# Side-chain replacements in a minibinder against a bacterial DUF1993 domain-containing protein

Target sequence: MTVSLHAMSVPFYAAMLNNLGKVLTKAEAWAADRKIDPAILLNDRLAPDMFTLKRQVQIATDHAKGAAARLGGVDLPSFPDTEETFAELQGRIAKVRDFIQSVPEAGFEGAEDRPITIKVGPQEMTFSGVQYLQGYSVPNFYFHMTAAYAILRHNGVPLGKADFFGRG

Starting minibinder: RVDNFSPEVREYVRAAYLDFLDASAQAGEPTPGAIREFVETAKRIARYYGGLDIDDLTFEELEALLR

The site on the target included a loop bearing Arg45, Pro48, Asp49 and Phe51, a helical surface with Arg55, Ile59, His63 and Tyr136, and a strand carrying Val120. The binder met it with two helices. All structures and binding outcomes here were computed, not measured.

## 1. Asp19Leu

Of the starting design and the Asp19Leu variant, the better predicted binder was by far the starting design. Asp19, in helix 1, had rested against target Phe51. Leucine might have been expected to suit an aromatic neighbour, but the variant could not be placed reliably, and the contacts did not explain why.

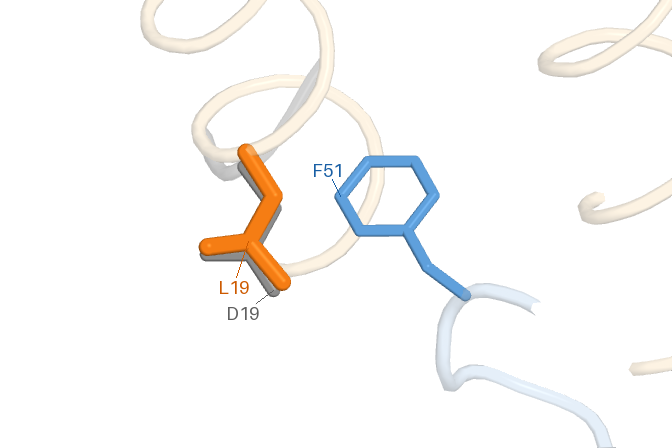
Asp19Leu beside target Phe51, with the old side chain gray, the new one orange and the target blue. Only one of the repeated predictions is pictured each time, with dashes for its possible hydrogen bonds; a bond that most other predictions lack is treated as absent in the text.

## 2. Tyr12Arg

In the Tyr12Arg variant, the predicted hold on the target was stronger. The helix 1 tyrosine had only grazed target Asp49, whereas arginine formed a salt bridge with it. Pairing that negative charge probably supplied the gain, and this variant became the parent, the base for further replacements.

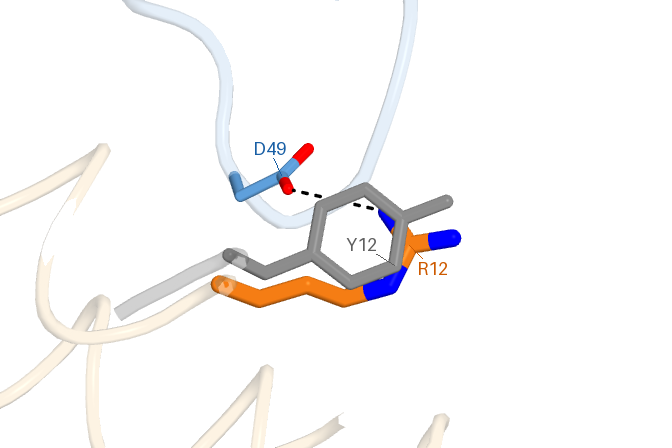
Tyr12Arg beside target Asp49.

## 3. Ala23Gly

I called Ala23Gly a heavy loser for predicted binding. The helix 1 alanine had sat against target Ile59; glycine made no lasting contact, and nearby binder residues lost interactions with target Val120, His63 and Tyr136. Removing the methyl group likely cost both packing and helix stability.

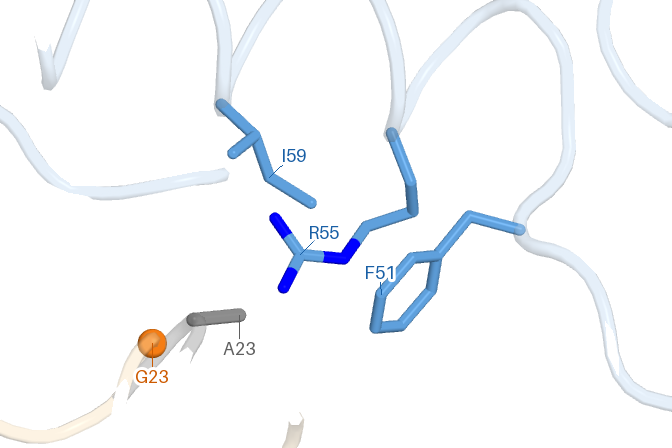
Ala23Gly with target Phe51, Arg55 and Ile59.

## 4. Glu37Met

Built into the parent, Glu37Met greatly loosened predicted binding. Glu37, in helix 2, had lain against target Phe51 and formed a salt bridge with target Arg55. With methionine no dependable complex emerged, suggesting that a nonpolar chain could not stand in for the carboxylate.

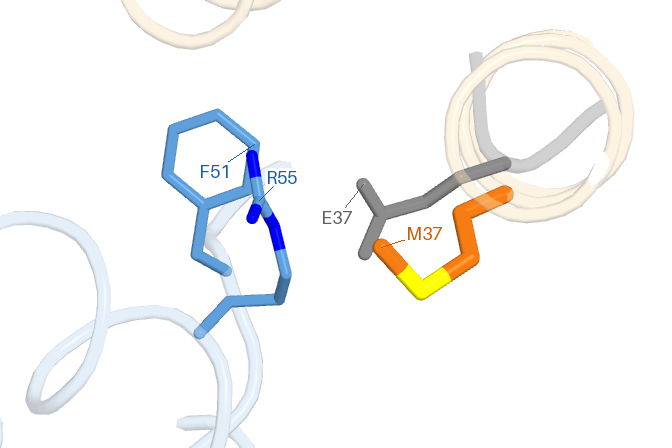
Glu37Met with target Phe51 and Arg55.

## 5. Arg12Lys + Ala16Ile + Arg36Lys

The binding prediction for Arg12Lys + Ala16Ile + Arg36Lys was a gain, and all three were carried forward. Lys12 kept the bridge to target Asp49, and Ile16 reached from helix 1 to target Phe51, as alanine had not. Position 36, in helix 2, still had no steady partner.

Elsewhere, hydrogen bonds formed to target Arg70 and Asp81, while the bridge to target Arg55 and a bond to the target Pro48 backbone disappeared. Hydrophobic packing by Ile16 was a plausible contributor, but was not tested alone.

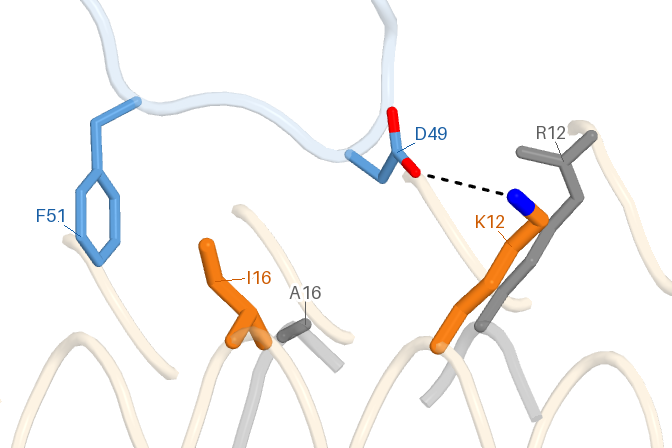
Arg12Lys + Ala16Ile with target Asp49 and Phe51.

## 6. Asp22Leu + Ala25Pro + Tyr48Leu

Relative to the parent, Asp22Leu + Ala25Pro + Tyr48Leu made the modelled interaction far weaker. Binder Leu22 met target Val120 and Tyr136, and binder Leu48 still touched target Pro48. However, position 25 lost its backbone hydrogen bond to target Arg70, and binder Gln26 lost its bond to target Tyr136. Proline may have distorted helix 1, though the effects could not be separated.

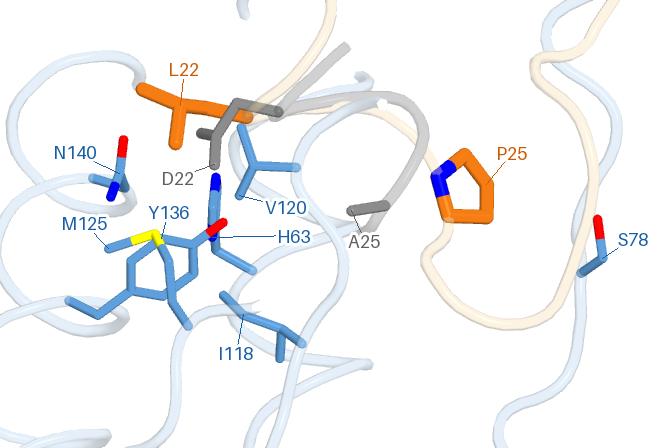
Asp22Leu + Ala25Pro with target residues including His63, Val120 and Tyr136.

## 7. Arg44Ser

Between the parent and Arg44Ser, the better predicted binder was the variant, which became the new parent. Arg44 in helix 2 had pressed against target Arg45, bringing two positive charges together. Serine probably relieved that repulsion. It also hydrogen-bonded to the backbone of target Pro48, and binder Thr41 settled against target Arg45.

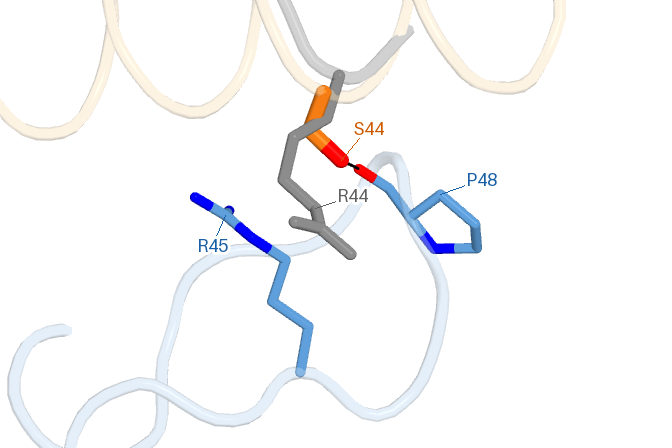
Arg44Ser with target Arg45 and Pro48.

## 8. Tyr48Phe

With Tyr48Phe, the computed hold on the target was essentially unchanged, and the parent was kept. Either ring reached from helix 2 to target Pro48, so the hydroxyl seemed dispensable. Helix 1 both gained and lost contacts.

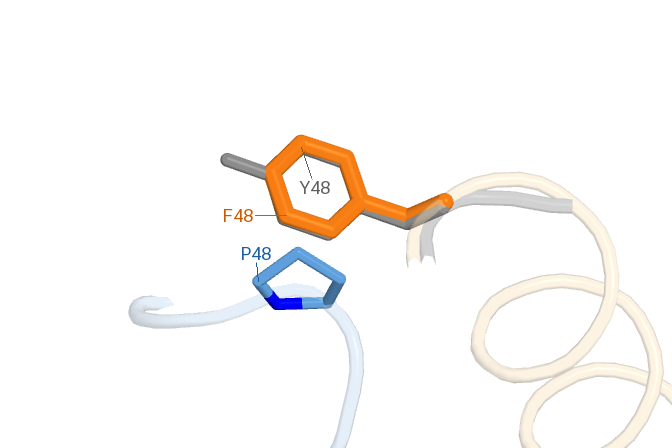
Tyr48Phe beside target Pro48.

## 9. Gly28Met

I judged Gly28Met a loser for predicted binding, by a wide margin. This loop glycine had just brushed target Leu76, and the variant found no convincing placement. There may have been no room for a side chain, or the turn may have needed backbone angles that favor glycine.

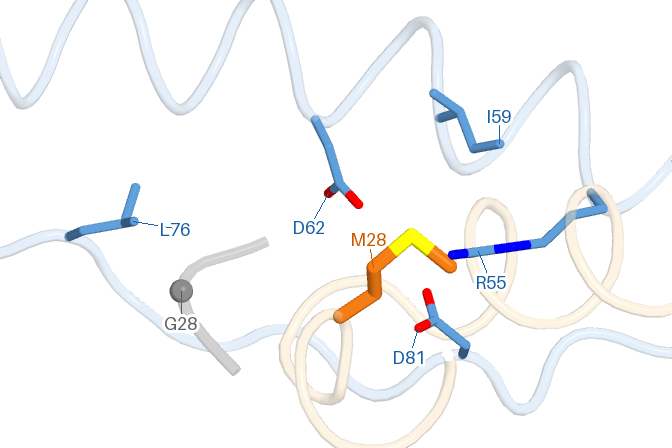
Gly28Met laid onto the parent's pose, with target residues including Asp62, Leu76 and Asp81.

## 10. Ala27Ser + Glu29Arg + Glu37Tyr

Introduced together, Ala27Ser + Glu29Arg + Glu37Tyr sharply loosened predicted binding, leaving no reliable complex. In the parent, the Ala27 backbone had hydrogen-bonded to target Lys65, and loop residue Glu29 to target Ser78. Binder Glu37 had paired with target Arg45 and hydrogen-bonded to target Thr52. A bulky, neutral ring probably disrupted that network, consistent with Glu37Met, but the other replacements may have contributed.

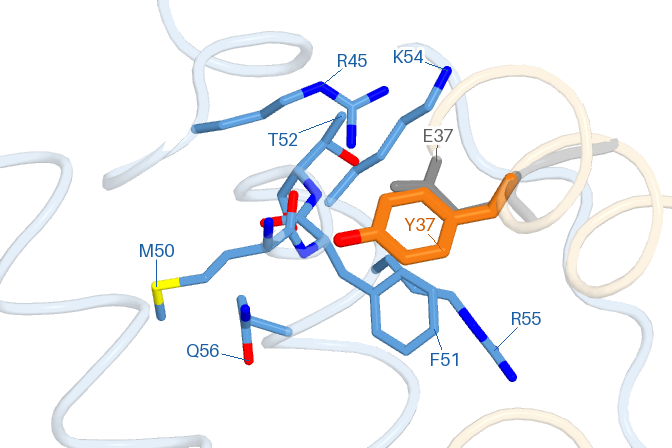
Glu37Tyr laid onto the parent's pose, with target residues including Arg45, Phe51, Thr52 and Arg55.

## 11. Tyr49Asn

The computed binding call for Tyr49Asn was a loss. The helix 2 tyrosine had covered target Pro48 and Asp49, while asparagine scarcely reached the proline. The short, polar side chain apparently could not replace the ring's broad packing surface.

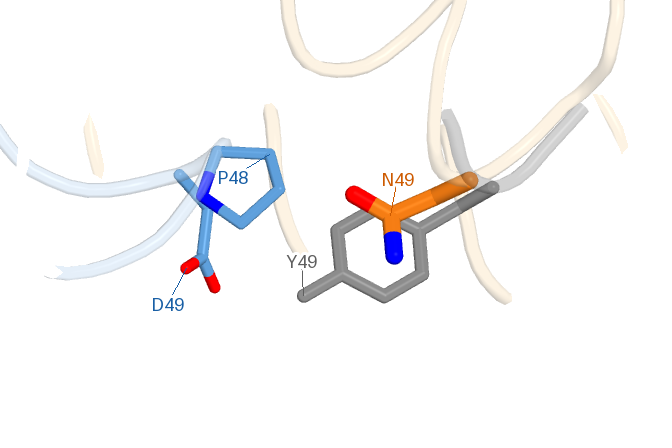
Tyr49Asn with target Pro48 and Asp49.

## 12. Gln26Asp

Compared with the parent, Gln26Asp left the predicted interaction about as strong, and was not adopted. Gln26, in helix 1, had contacted target His63 and hydrogen-bonded to target Arg70, Tyr132 and Tyr136. Aspartate instead formed a salt bridge with target Arg70 and touched target Leu76, while neighbouring hydrogen bonds lapsed. The new charge pair may have offset those losses.

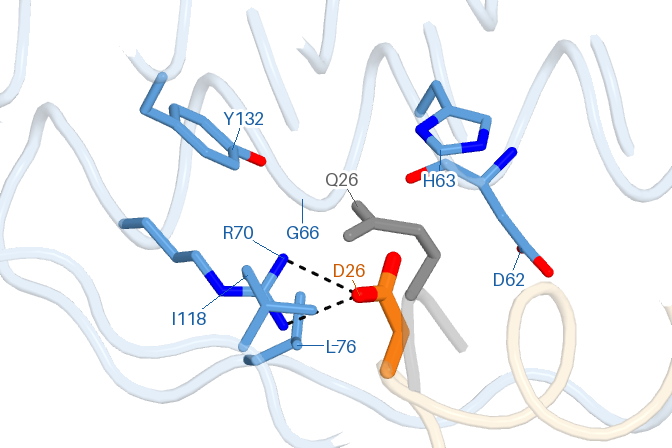
Gln26Asp with target residues including His63, Arg70, Leu76 and Tyr132.

## 13. Leu18Arg

Of the parent and Leu18Arg, neither was clearly the better predicted binder, so leucine stayed. It had only skimmed target Val120, and arginine found no stable partner. This helix 1 position appeared peripheral.

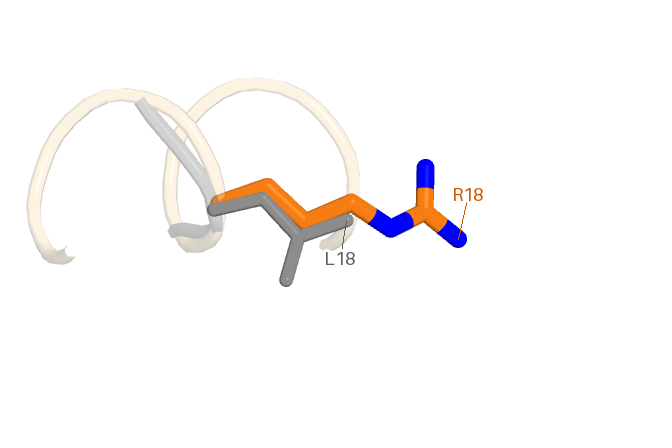
Leu18Arg, with no target residue close enough to be drawn.

## 14. Leu21Val + Ala27Trp + Glu29Val

In the Leu21Val + Ala27Trp + Glu29Val variant, the modelled hold was weaker. Binder position 21 remained marginal, Trp27 leaned on target Leu76, and binder Lys36 paired with target Glu84. Hydrogen bonds to target Lys65, Arg70, Ser78 and Tyr136 were lost, however. Those polar losses seemingly outweighed the new contacts, although no single replacement could be blamed.

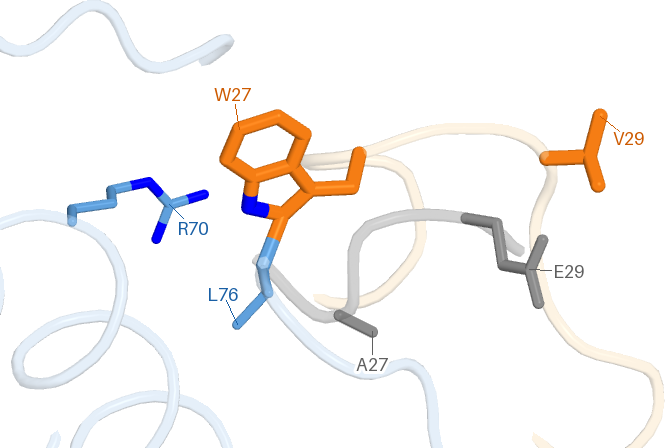
Ala27Trp + Glu29Val, with the parent laid onto the new pose, near target Arg70 and Leu76.

## 15. Ile16Phe + Ala25Gln + Glu40Gln

I counted Ile16Phe + Ala25Gln + Glu40Gln a loser for predicted binding. Phe16 spread across target Asp49, Met50 and Phe51, Gln25 added a hydrogen bond to target Arg70, and position 40 in helix 2 stayed at the fringe of target Arg45. Meanwhile, binder Gln26 lost interactions with target His63, Arg70 and Tyr136. The added bulk at either helix 1 position may have shifted that helix.

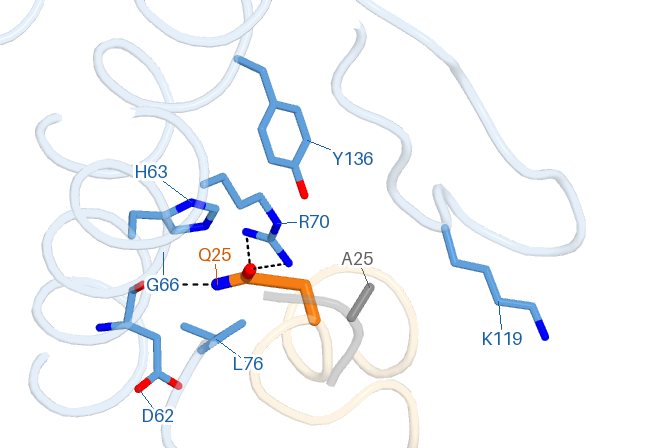
Ala25Gln with target residues including His63, Arg70 and Tyr136.

## 16. Leu18Met

Placed in the parent, Leu18Met roughly preserved predicted binding and was not retained. The faint contact with target Val120 disappeared. As with arginine, this suggested that the side chain here contributed little.

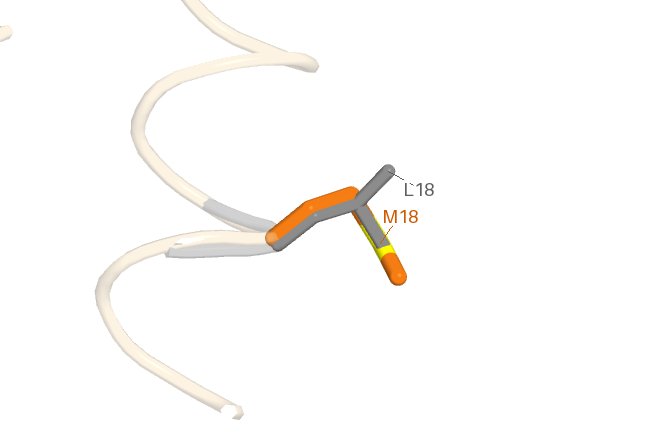
Leu18Met, with no target residue near enough to show.

## 17. Ile16Trp

The binding prediction for Ile16Trp was a large loss. Tryptophan touched target Asp49 and Met50 as well as Phe51, and binder Glu37 regained its bridge to target Arg55. Yet binder Glu29, Thr41 and Ser44 lost interactions with target Ser78, Arg45 and Pro48, respectively. The large ring probably wedged the binder out of position.

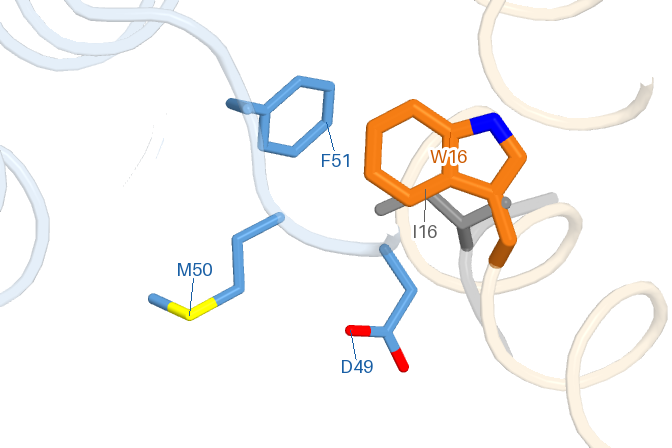
Ile16Trp with target Asp49, Met50 and Phe51.

## The resulting design

The best design was variant 7, predicted to bind far better than the start. It carried Tyr12Lys + Ala16Ile + Arg36Lys + Arg44Ser.

Final sequence: RVDNFSPEVREKVRAIYLDFLDASAQAGEPTPGAIKEFVETAKSIARYYGGLDIDDLTFEELEALLR

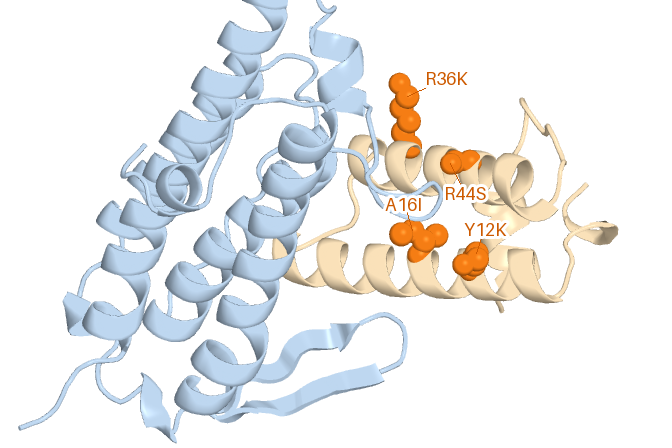
The final complex, with the target pale blue, the binder pale orange and side chains that differ from the start as orange spheres.

## What this target wanted from a binder

Along the target loop from Arg45 to Thr52, the predictions favored complementary charge: arginine or lysine at binder position 12 facing target Asp49, glutamate at 37 near target Arg45 and Thr52, and a small, neutral serine in place of arginine at 44. They also favored keeping binder Asp19 against target Phe51 and binder Tyr49 over target Pro48. Isoleucine appeared to fit position 16, and either tyrosine or phenylalanine served at binder position 48.

Further along the site, the predictions favored binder Ala23 against target Ile59, glycine at loop position 28, and a polar partner for target Arg70 at position 26, either glutamine or aspartate. They disfavored large rings at 16, glycine at 23, loss of the acid at 19 or 37, and possibly proline at 25. Extra local packing repeatedly failed to improve predicted binding when it came at the expense of hydrogen bonds elsewhere.